The target is a PemK-like, MazF-like toxin of a type II toxin-antitoxin system from Pedobacter.

Target sequence: MNNPNIEANKGDILWSNNNLNKSGRTAHYMVFMKPYDKHYFVGAMITHSKKFDNLPLEESYLKKTDSFGKGHKVVYDNSLVVSQPLFKKLDWQPFEKVGELTAEGIAFIEKHILGSAPGFYYDNV

Starting binder: SKSIVEQLEEAADNGESALDILKTFYEGVEAASVEDIDDAMMGMELLISIMDEMDEKGEEESTPEEKELMNKLFKLISKLIAEKPEEYVRLRQ

Every structure and binding outcome here is computed by a prediction model, not measured.

## Mutant 1

Problem: Binder M51 rests on target K51 and F52, while binder S78 grazes target F87. Does M51→F + S78→N weaken binding?

Solution: No, predicted binding looks about the same. F51 keeps methionine's partners and N78 meets target F120, with no evident net gain. The starting design remains the baseline.

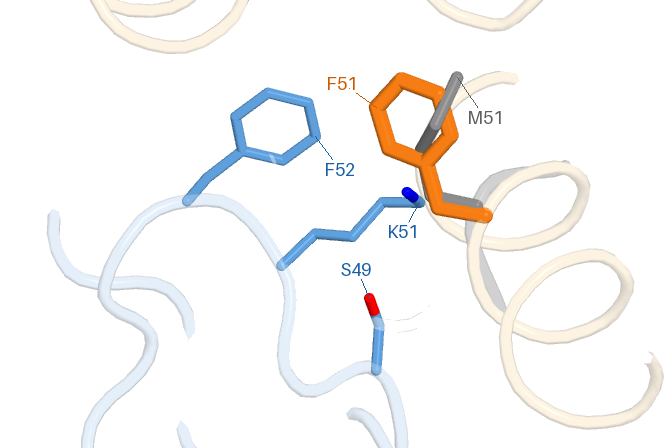
M51→F beside target S49, K51 and F52, with the old side chain gray, the new one orange and target residues blue. Throughout, dashed lines are the polar contacts of just the one model drawn; the text counts only contacts that most of the models share.

## Mutant 2

Problem: Binder M41 sits against target Y40, F87, K88 and W92. Binder D55 touches target S49 and hydrogen-bonds to the K50 backbone. Would you expect M41→L + D55→E to loosen the hold?

Solution: No, the predicted hold tightens. L41 keeps the aromatic partners, while the longer E55 adds a hydrogen bond to S49 and packing on K50 and K51. Either change could be responsible; both enter the baseline.

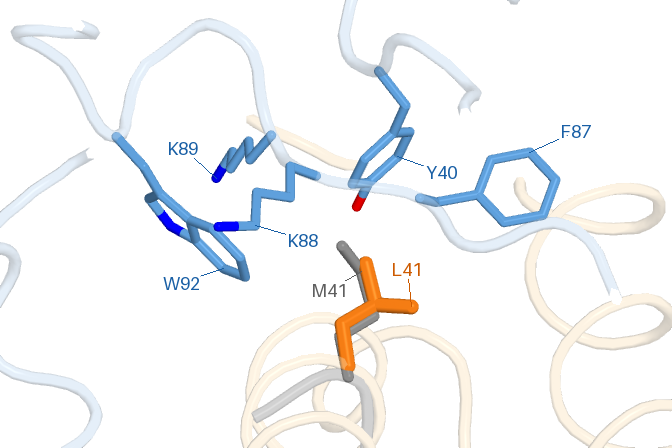
M41→L among target Y40, F87, K88, K89 and W92.

## Mutant 3

Problem: Binder E9 touches target S23, and binder E53 forms a salt bridge with target R25. How would you characterise E9→L + E53→Y?

Solution: Strongly unfavourable in the model. L9 finds no steady partner and Y53 only brushes R25. Removing acids beside this polar, positive loop probably hurts, though their shares cannot be separated.

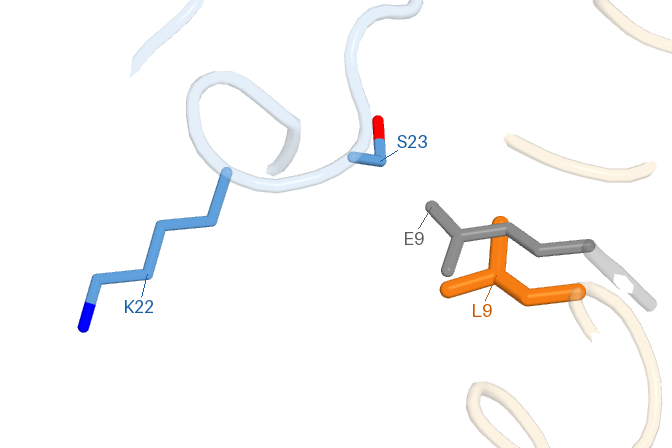
E9→L near target K22 and S23.

## Mutant 4

Problem: Binder L41 nestles against target Y40, F87 and W92. If the baseline acquires L41→F, which way does binding move?

Solution: Sharply downward, the model predicts. F41 loses W92, and binder I37 and K84 come off target Y40. The rigid ring seems to fit poorly where leucine and methionine reach the whole aromatic cluster.

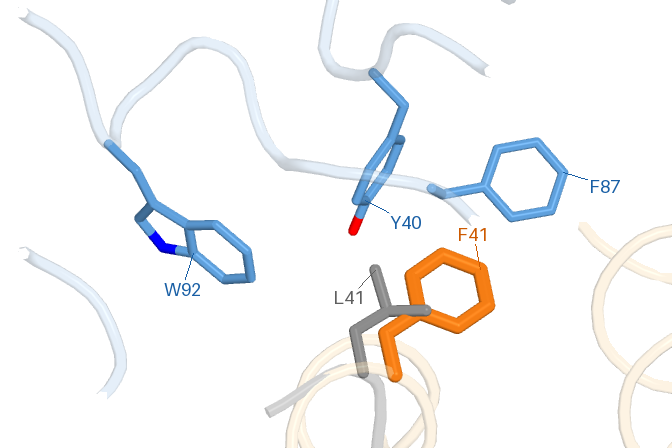
L41→F with target Y40, F87 and W92.

## Mutant 5

Problem: Binder K84 pairs with target D37 and lies against Y40. Can you tell whether K84→Y improves or worsens binding?

Solution: It worsens predicted binding. Y84 makes no lasting contact, and the likely cost is the salt bridge, which a neutral ring cannot supply.

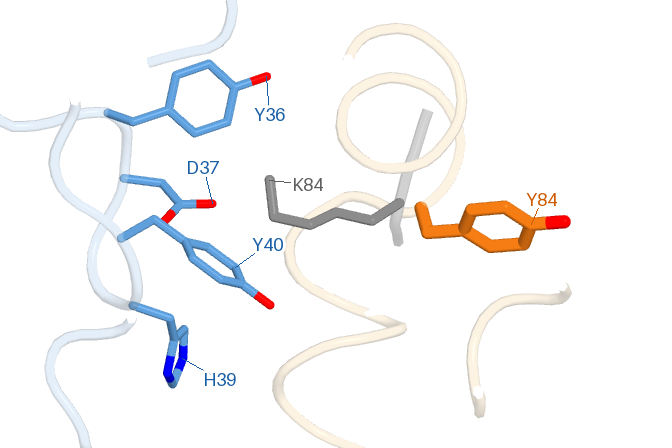
K84→Y near target Y36, D37, H39 and Y40.

## Mutant 6

Problem: Binder E55 grips the target's S49–K51 loop, and binder E86 pairs with target K38. Does E55→R + E86→D weaken binding?

Solution: Yes, greatly, by prediction. Neither new residue holds the target, and the binder shifts. Arginine may be repelled by the loop's lysines, and aspartate may fall short of K38.

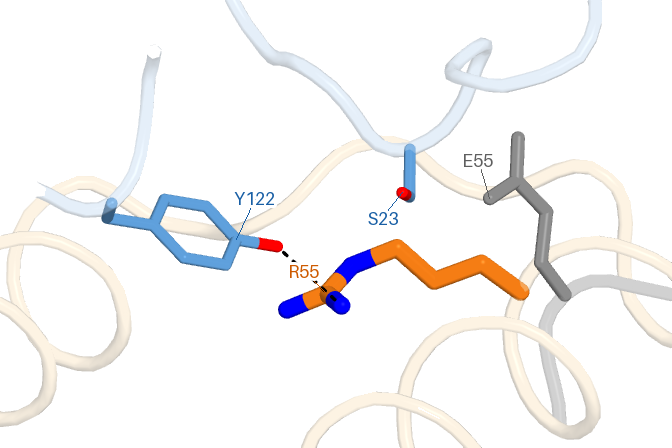
E55→R with target S23 and Y122, the old binder overlaid on the new pose.

## Mutant 7

Problem: Binder I50 touches target R25, and binder F74 covers target V82, Q84 and L86. Would you expect I50→W + F74→Y to loosen the hold?

Solution: No, the modelled hold is essentially unchanged. W50 leaves R25, while Y74 keeps the same partners, suggesting room for its hydroxyl. Neither change is kept.

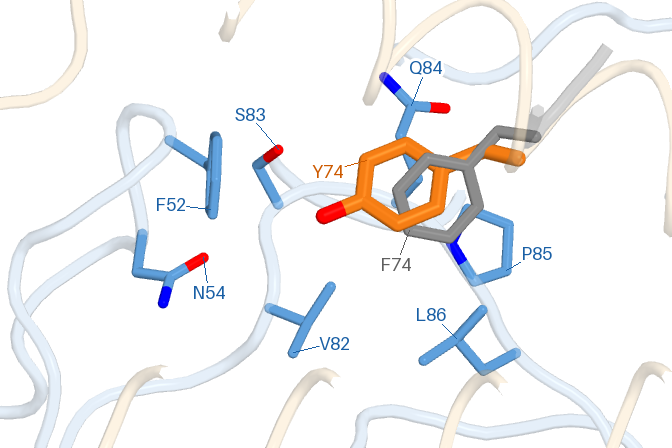
F74→Y beside target F52, N54 and V82 through L86.

## Mutant 8

Problem: Binder M70 leans on target F52. How would you characterise M70→T?

Solution: Unfavourable: predicted binding suffers. T70 still touches F52, so the contacts give no clear explanation. Perhaps short, polar threonine covers the ring less well or suits the helix poorly.

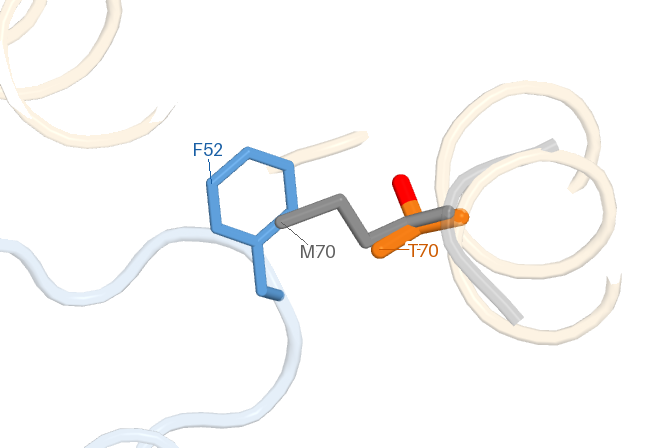
M70→T against target F52.

## Mutant 9

Problem: Binder E66 only skims target F52. Supposing the baseline takes on E66→W, where does binding go?

Solution: Downward, most likely, in the model. W66 does settle on F52, but the binder shifts, and its L22 and S62 lose their contacts with that residue. The bulky ring may displace more than it adds.

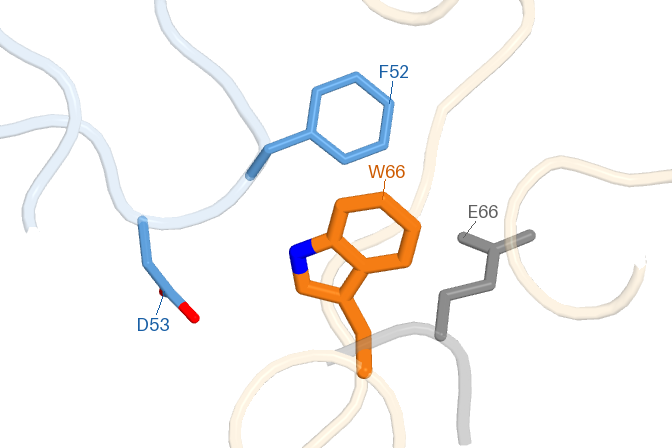
E66→W near target F52 and D53.

## Mutant 10

Problem: Binder K84 engages target D37 and Y40, and binder V89 touches target H39. Does K84→Q + V89→T improve or worsen binding?

Solution: It is predicted to worsen it. Q84 keeps Y40 but trades the salt bridge for a hydrogen bond, and T89 loses H39. This fits mutant 5 in suggesting that the charge matters, though T89 may share the blame.

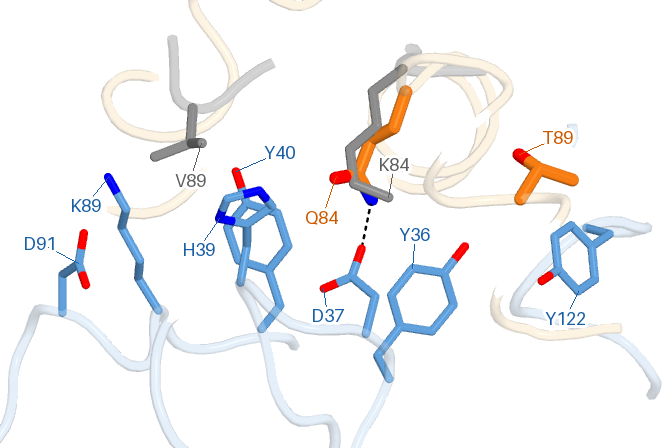
K84→Q + V89→T with target residues including D37, H39 and Y40.

## Mutant 11

Problem: Binder E45 lies against target L20 and M45 and forms a salt bridge with K88. Does E45→N weaken binding?

Solution: Yes, predicted binding falls steeply. N45 hydrogen-bonds to K88, but the charge pairing is gone, and binder K84 also loses target D37 and Y40. A short, neutral amide appears unable to anchor this spot.

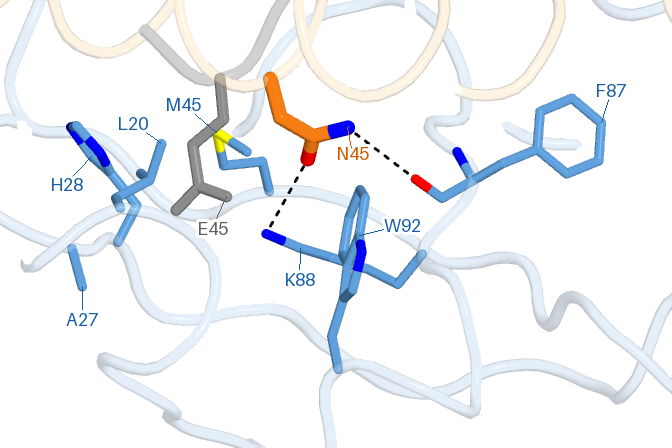
E45→N among target residues including L20, M45 and K88.

## Mutant 12

Problem: Binder D52 hydrogen-bonds to target H28 and T47. Would you expect D52→E to loosen the hold?

Solution: No, the model has it tightening. E52 keeps those bonds, reaches the H48 backbone and packs against H28, H48 and S49. The extra methylene probably lets the same charge fit this polar patch more snugly. E52 joins the baseline.

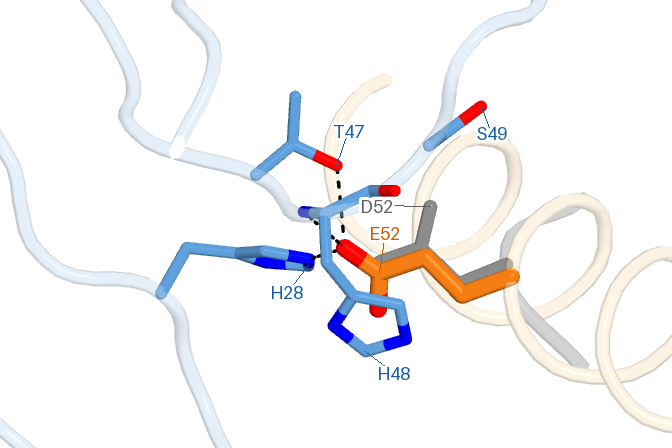
D52→E with target H28, T47, H48 and S49.

## Mutant 13

Problem: Binder L46 rests on target R25, while binder P85 has no regular partner. How would you characterise L46→V + P85→L?

Solution: Favourable: predicted binding improves. The binder repositions, V46 releases R25, and L85 lies against target Y36, Y40 and F87. Covering those rings is a plausible gain, but binder E9 also pairs with R25, and neither change is tested alone. Both pass into the baseline.

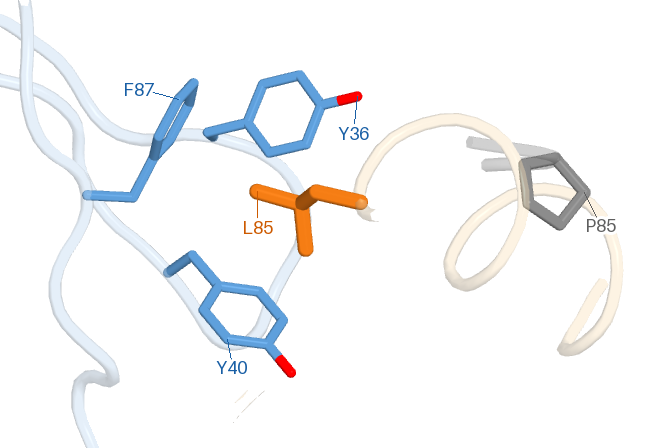
P85→L with target Y36, Y40 and F87, the old binder overlaid on the new pose.

## Mutant 14

Problem: Binder D38 pairs with target K89, hydrogen-bonds to Y40 and touches W92. Binder L85 contacts target Y36, Y40 and F87. Which way would D38→N + L85→V move binding?

Solution: Far downward, as modelled. The pose changes, N38 retains only W92, and V85 only F87. Lost charge, shorter hydrophobic reach or both could explain it.

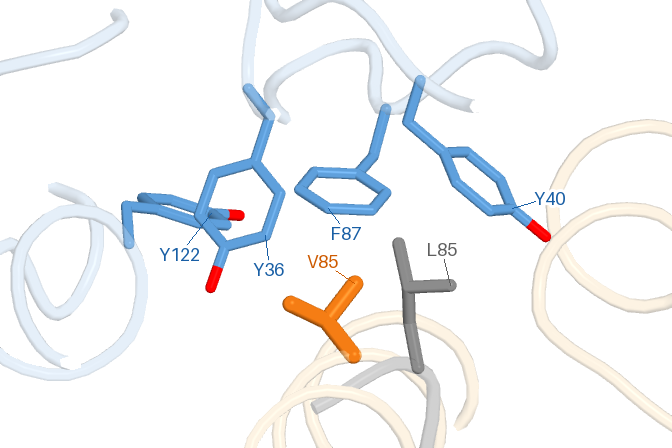
L85→V near target Y36, Y40, F87 and Y122.

## Mutant 15

Problem: Binder E53 both packs and pairs with target R25. Can you tell whether E53→D improves or worsens binding?

Solution: It worsens computed binding. D53 keeps the salt bridge but not the packing, and the binder shifts, taking its L47 and I48 off target F52. Length seems to matter alongside charge.

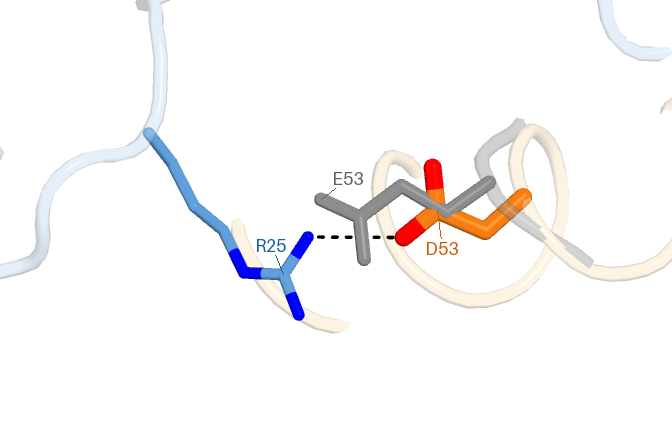
E53→D beside target R25.

## Mutant 16

Problem: Binder L41 contacts target Y40, F87 and W92. Binder E45 touches target A27 and M45, hydrogen-bonds to H28 and pairs with K88. Does L41→F + E45→A weaken binding?

Solution: Yes, the model expects so. In a shifted pose, F41 lies along target Q84–F87, and A45 touches only T26 and M45. Poor ring fit and lost charge may both contribute, echoing mutants 4 and 11.

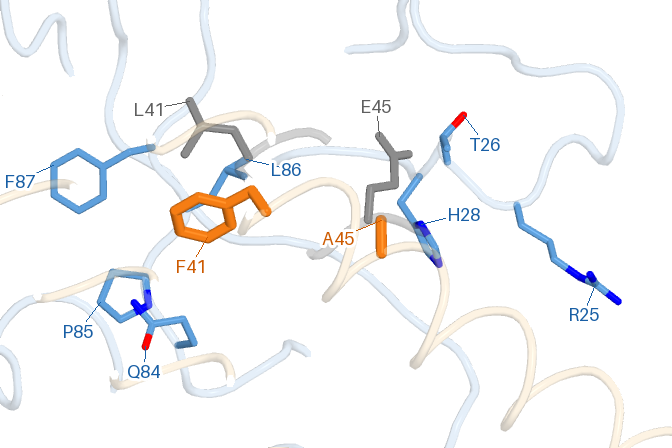
L41→F + E45→A with target R25, T26, H28 and Q84 through F87.

## What the target asks of a binder

The best design is mutant 13, carrying M41→L + L46→V + D52→E + D55→E + P85→L. It is predicted to bind far better than the start, with a confidently modelled interface.

Final binder: SKSIVEQLEEAADNGESALDILKTFYEGVEAASVEDIDDALMGMEVLISIMEEMEEKGEEESTPEEKELMNKLFKLISKLIAEKLEEYVRLRQ

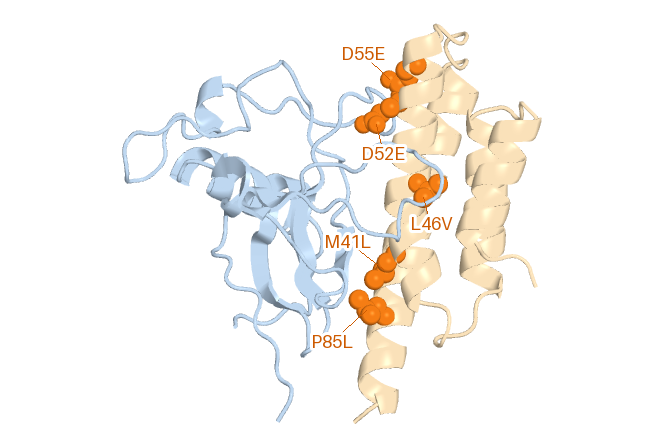
The final complex, with the target pale blue, the binder pale orange and side chains that differ from the start as orange spheres.

The predictions favor acids facing the target's basic and polar residues: binder E45 at target K88 and H28, E52 at H28 and T47, E53 at R25, and E55 at the S49–K51 loop. Glutamate outperforms aspartate at 52 and 53. Binder D38, at target K89, also looks worth keeping, though it and position 55 change only alongside other positions.

Against the target's aromatic cluster of Y36, Y40, F87 and W92, the favored designs place leucines at binder 41 and 85. Around target F52, methionine beats threonine at binder 70, while 51 and 74 appear to tolerate aromatic replacements. Lysine is favored at binder 84 in the earlier pose, although its salt bridge to target D37 is absent from the final one.

The predictions argue against neutralising or reversing the interface acids, shortening side chains that already reach their partners, and forcing large rings into binder positions 41 or 66.